Student: Which surface of the target, a DNA-packaging protein, does this minibinder cover?

Target: MAETSNIDKIIADLGANYKDDKEVLSEILEEVSSIASDISNRQKEDIKLFPYIKKATKAIYLSRGAEGLTNRNEGSISTSFEDIIEKLRNDIIKSGLRRIK

Starting binder: SNYDFEAMSRKELIKISNSFMAQIKELHLKVLGEPYDDQGGGFDNKAKSKSREELVEAAEELLDILEVLQAKYAAQQ

A model of the two together, with the target as the first chain:
């Protein structure tokens, strides 16, 4: 029995209104998955990483959408992405998921 | 860091890395309530394929992991 893909799980969590953004979400998901894999020294498909990958993917996606709607501050865009990745790193580290090579 | 891993021999790096790993395994269970996931085999098996420079990097990474666990443990006291 095939499992629901990681992108489908994210879209289900966000809601049906976000189905049309599947391509954008998939690009973000791939980037976040690679970052989490590097932080933890685990395969990016490791099921223990997915809760953190999902949270960061959603945060990045929603932050980009909010910036487009408000058009507030270009500095906020850079800071928001870096803040989300730093939180991802800290969450993975504090969860004890890091291995050595 | 209080350690000068660059000055250590291969044998010294393996010895201190094993000490770090033992402390990580103990604290991971105490702090997080589950065994540390090292994929089995322990550090000695990983060390066989490492250059001295890679052993320095491994010791640094193990110390980083240990320090996070030590900080979490202290916060729980």
């Amino acid at each position: 029995m095939a499992e629901t893909s990681n992108i489908d799980k994210i879209i289900a969590d966000l809601g049906a209104n976000y189905k049309d953004d599947k391509e954008v979400l998939s690009e973000i998901l791939e980037e976040v998955s690679s970052i989490a894999s590097d932080i933890s020294n685990r395969q990016k498909e490791d099921i223990k990483l997915f809760p953190y990958i999902k949270k960061a993917t959603k945060a990045i996606y929603l932050s980009r959408g909010a910036e487009g709607l408000t058009n507030r501050n270009e500095g906020s865009i850079s800071t928001s992405f870096e803040d989300i990745i730093e939180k991802l790193r800290n969450d993975i580290i504090k969860s004890g998921l890091r291995r050595i090579k | 860091s209080n350690y000068d891993f660059e000055a250590m021999s291969r044998k010294e790096l393996i010895k201190i890395s094993n000490s770090f790993m033992a402390q990580i395994k103990e604290l991971h269970l105490k702090v997080l309530g589950e065994p540390y996931d090292d994929q089995g085999g322990g550090f000695d098996n990983k060390a066989k394929s490492k250059s001295r420079e890679e052993l320095v990097e491994a010791a640094e990474e193990l110390l980083d992991i240990l320090e996070v666990l030590q900080a979490k443990y202290a916060a729980q006291q």

Tutor: Mainly the end of a helix, I93 to S95, and the basic tail that follows. Target I100 sits among binder F43, K46, E61 and L62. Binder E61 also pairs with target R98, and binder D37 with target R42, K48 and R99. All structures and binding outcomes here are computed predictions, with nothing measured.

Student: Does changing binder K to Y at position 46 make the association less stable?

Tutor: Yes, far less stable, by prediction. In the second helix, K46 rests against target I100. With tyrosine the binder has no reliable placement, so contacts cannot explain the loss.

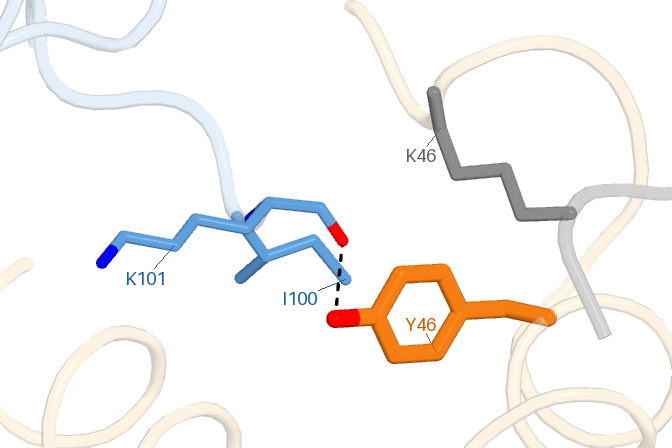
K to Y at position 46 near target I100 and K101, with the old side chain gray, the new orange and target residues blue. Only one of the repeated predictions is pictured each time, with dashes for its possible hydrogen bonds; the text follows the consensus of the predictions, so the two can differ.

Student: Does L to Y at position 32 outperform the parent sequence?

Tutor: No, it is predicted to bind far worse. L32, in the first helix, grazes target K94, S95 and G96. Tyrosine may be too bulky for this spot.

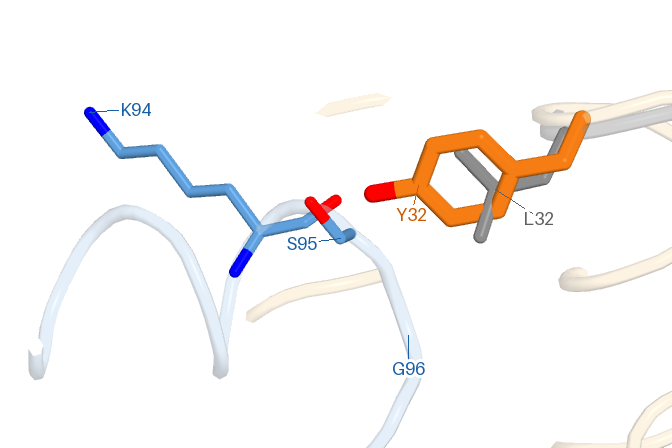
L to Y at position 32, overlaid on the parent's pose beside target K94, S95 and G96.

Student: Which way does binding move with K to R at position 50, A to I at 58 and L to M at 62?

Tutor: Predicted binding hardly moves, so the parent sequence stays. Binder R50 keeps the hydrogen bond to target K101's backbone, while I58 and M62 press against target I100. However, binder F43 and K46 lose I100, and D37 loses target K48, perhaps cancelling any gain.

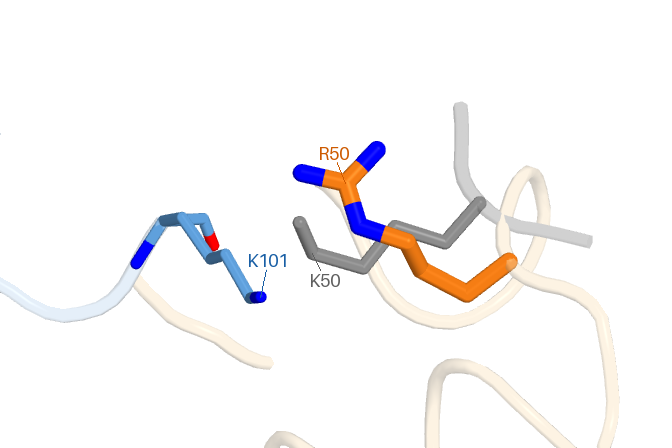
K to R at position 50 beside target K101.

Student: Does K to E at position 72 destabilize the complex?

Tutor: Yes, modelled stability falls sharply. K72, in the third helix, only brushes target K94. An acid might seem suited to that lysine, yet no dependable pose emerges, and the cause is unclear.

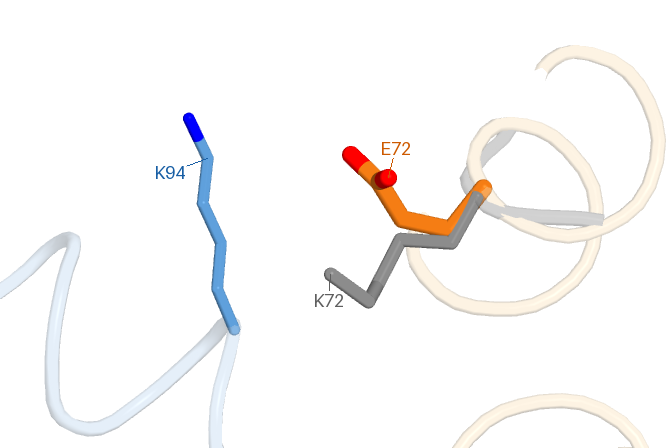
K to E at position 72, overlaid on the parent's pose near target K94.

Student: Does combining Q to S at position 39, K to Y at 50 and K to E at 72 beat the parent sequence?

Tutor: No, it falls far behind in predicted binding. The parent's loop residues Q39 and K50 hydrogen-bond to target R99 and the K101 backbone, respectively. Replacing them may hurt, though E72 alone already causes a large drop.

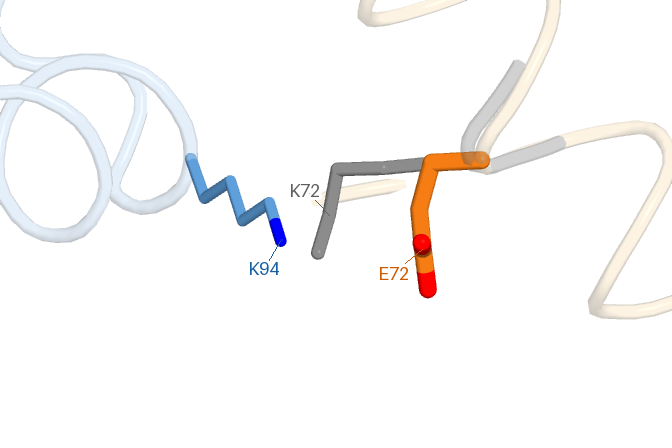
K to E at position 72 in this combined variant, overlaid near target K94.

Student: In which direction does L to E at position 32 shift binding?

Tutor: Steeply downward, the prediction says. A carboxylate where leucine skims the end of the target's helix may shed water without finding a good partner.

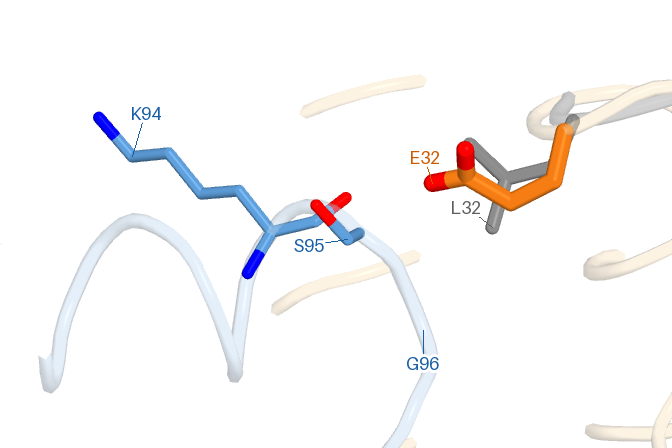
L to E at position 32, overlaid beside target K94, S95 and G96.

Student: Does L to H at position 32 weaken the association?

Tutor: No, it is predicted to become far more stable, and H32 joins the parent sequence. Leucine's glancing contact becomes packing against target S95 and G96, and binder D64 gains a salt bridge to target R98. A compact, polar ring plausibly fits this helix end better than a large ring or an acid.

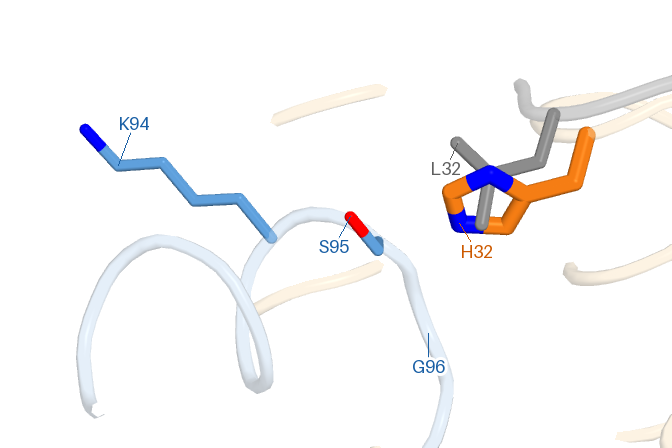
L to H at position 32 beside target K94, S95 and G96.

Student: Does the variant with F to M at position 43, K to Y at 46 and K to Q at 72 outperform that parent sequence?

Tutor: Yes, it is expected to bind better, and all three changes carry forward. M43 and Y46 still pack against target I100, and Y46 adds packing against target K101 and a hydrogen bond to its backbone. Q72 hydrogen-bonds to target K94's backbone. Elsewhere, binder D37 gains a backbone hydrogen bond to target R42 and A58 meets I100, while H32 loses target G96. No single change can take the credit. Since Y46 alone harms the starting design, its effect seems to depend on context.

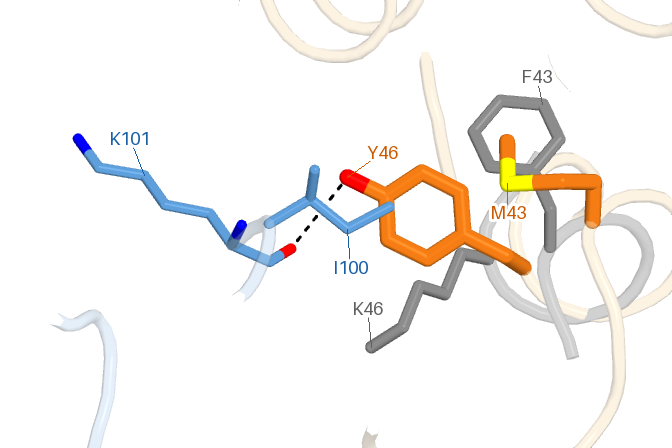
K to Y at position 46 and F to M at 43 beside target I100 and K101.

Student: Where does Y to L at position 36 take binding?

Tutor: Far down, as computed. Binder loop residue Y36 hydrogen-bonds to target R98's backbone. Leucine's side chain cannot, which may leave the loop unanchored.

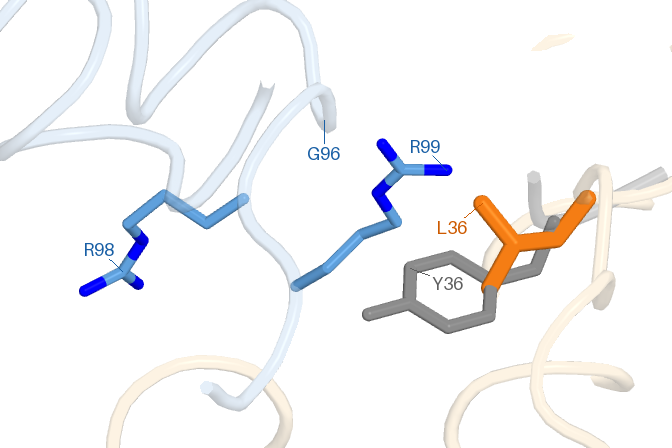
Y to L at position 36, overlaid near target G96, R98 and R99.

Student: Is the complex less stable with H to L at position 32, Q to D at 39 and D to E at 64?

Tutor: Yes, predicted stability drops greatly. In the parent sequence these positions contact target S95, R99 and R98, respectively, but the variant has no clear placement. Undoing the helpful histidine is a likely cause, though the other changes may contribute.

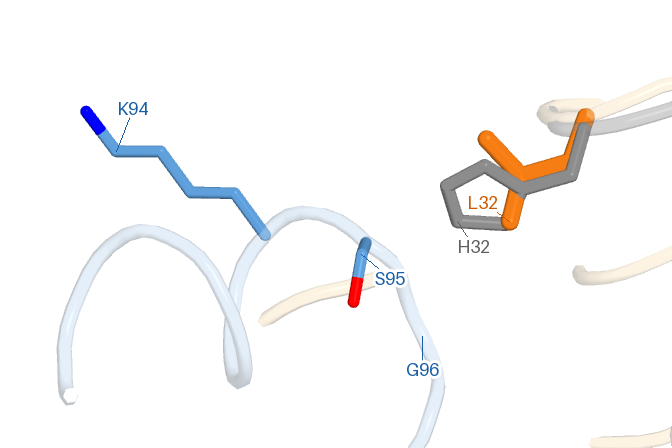
H to L at position 32, overlaid beside target K94, S95 and G96.

Student: Does Y to M at position 36 outdo the parent sequence?

Tutor: No, its modelled binding is far poorer. Methionine is flexible but, like leucine, lacks the ring and hydroxyl. That suggests greasiness alone cannot replace tyrosine's shape or its bond to target R98.

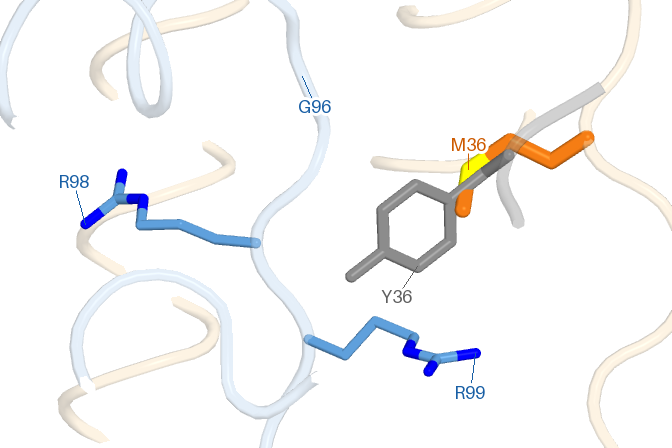
Y to M at position 36, overlaid near target G96, R98 and R99.

Student: Does binding go up or down with E to W at position 61?

Tutor: Down, by prediction. E61, in the third helix, forms a salt bridge with target R98 and touches I100. Tryptophan instead lies against target R98, R99 and K101 and hydrogen-bonds to R99's backbone. Binder M21 and H32 gain packing, but D37 and K50 each lose a hydrogen bond and A58 leaves target I100. The new contacts apparently do not repay the losses.

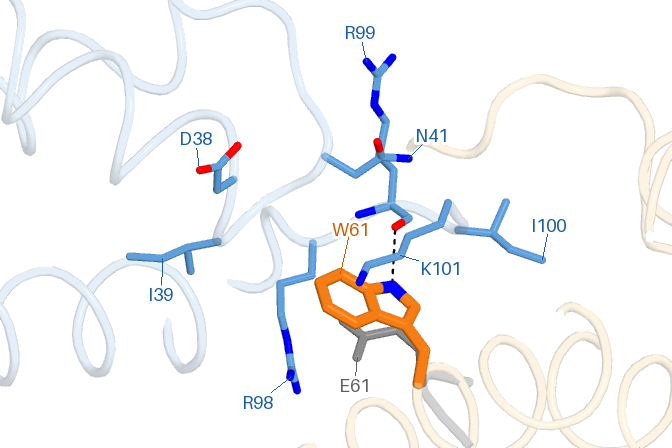
E to W at position 61 near target N41 and R98 through K101.

Student: Does D to Y at position 64 loosen the association?

Tutor: Yes, it is predicted to be less stable. This third-helix position trades its salt bridge with target R98 for packing against target I93. Pairing with the arginine's charge again seems worth more than an aromatic contact, even though binder Q39 gains a hydrogen bond to target I100's backbone.

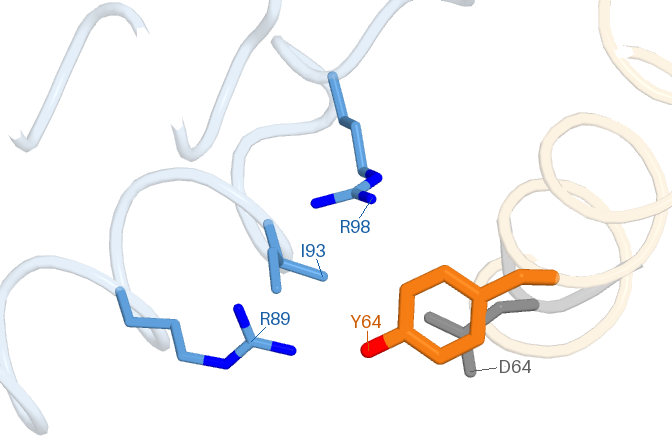
D to Y at position 64 near target R89, I93 and R98.

Student: Do H to Y at position 32, G to K at 33 and E to Q at 61 together surpass the parent sequence?

Tutor: No, computed binding is far worse. The variant replaces the histidine against target S95 and neutralizes a partner of target R98. Binder G33 has no lasting target contact, though glycine may help its loop turn. These effects cannot be separated here.

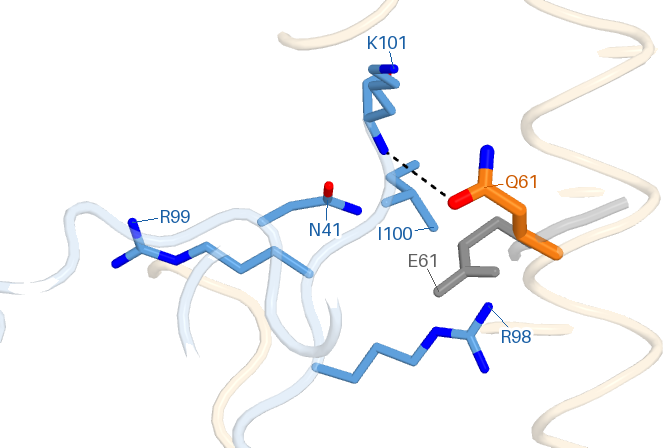
E to Q at position 61 near target N41 and R98 through K101.

Student: Which way does E to F at position 61 send binding?

Tutor: Sharply downward in the prediction. Phenylalanine cannot form the salt bridge to target R98. Without a trustworthy pose, contacts do not explain why it fares worse than tryptophan.

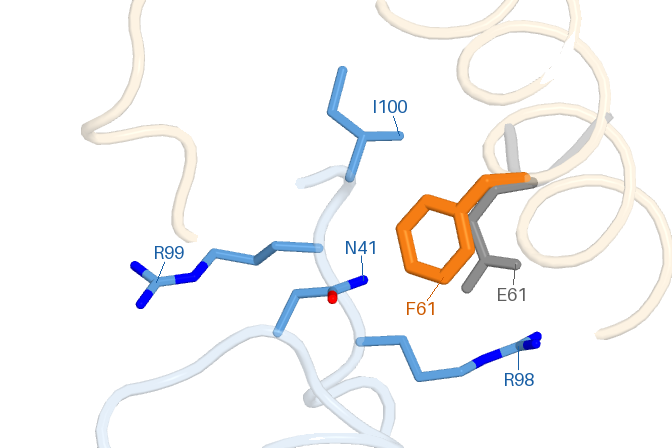
E to F at position 61, overlaid near target N41, R98, R99 and I100.

Student: Do D to W at position 37, Y to I at 46 and V to D at 68 reduce the complex's stability?

Tutor: Yes, a large drop is predicted. The variant removes the acid serving target R42, K48 and R99, drops the tyrosine bonded to target K101, and puts a charge where valine meets target I93. Any of these could be responsible.

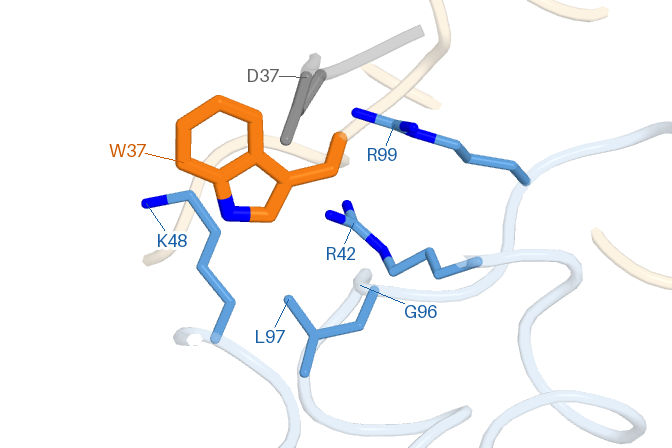
D to W at position 37 near target R42, K48 and R99.

Student: Does H to Y at position 32 alone outperform the parent sequence?

Tutor: No, it is expected to bind far more weakly. Tyrosine does badly here whether it replaces leucine or histidine, consistent with limited room beside target S95.

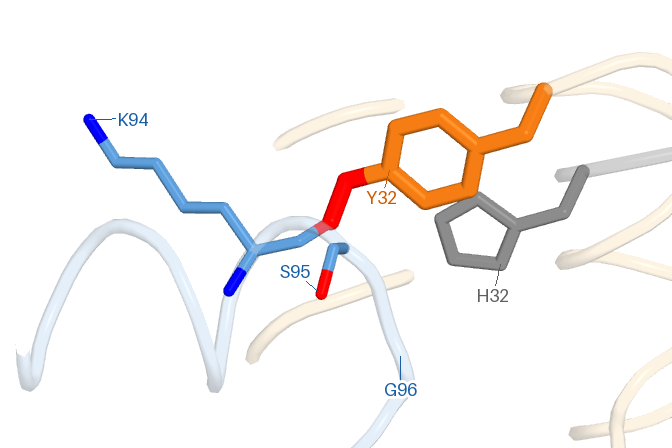
H to Y at position 32 beside target K94, S95 and G96.

Student: How does binding shift with V to Q at position 31?

Tutor: Far downward, as modelled. V31 makes no persistent contact with the target, so the interface offers no explanation. It may support the fold of the binder's first helix and so position H32.

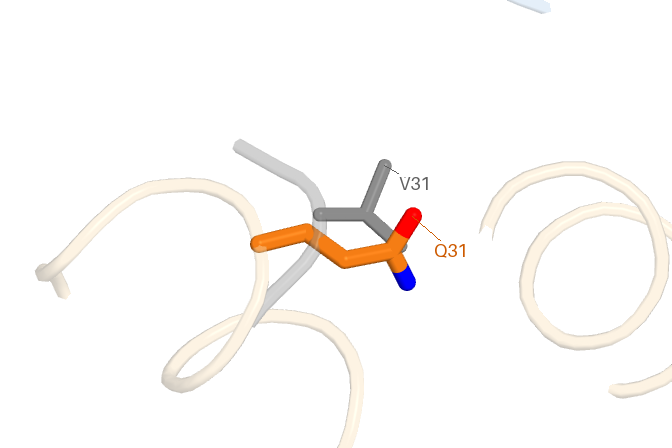
V to Q at position 31, overlaid on the parent's pose with no target residue close enough to draw.

Student: Which design is best overall?

Tutor: The one carrying H32, M43, Y46 and Q72, predicted to bind far better than the start and with a confidently modelled interface.

Its sequence: SNYDFEAMSRKELIKISNSFMAQIKELHLKVHGEPYDDQGGGMDNYAKSKSREELVEAAEELLDILEVLQAQYAAQQ

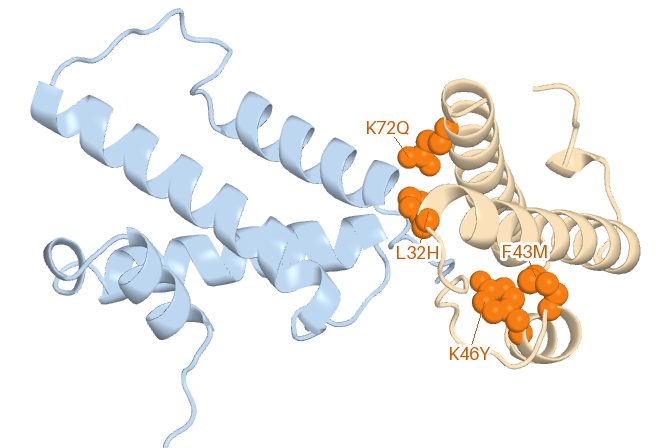
The whole complex, target pale blue and binder pale orange, with side chains that differ from the start as orange spheres.

Student: What does this target want from a binder?

Tutor: The predictions favor acids facing its basic residues: binder D37 for target R42, K48 and R99, and binder E61 and D64 for target R98. They favor hydrophobic packing around target I100, here from binder M43, Y46, A58 and L62, with binder I65 against R98 and V68 against I93. Hydrogen-bonding side chains at binder Y36, Y46, K50 and Q72 hold the target's backbone, while binder H28 and H32 cover its helix end.

They argue against tyrosine, glutamate or a return to leucine at binder position 32, leucine or methionine at 36, aromatics at 61 or 64, and glutamate at 72. They also favor keeping valine over glutamine at 31, even though it has no steady hold on the target.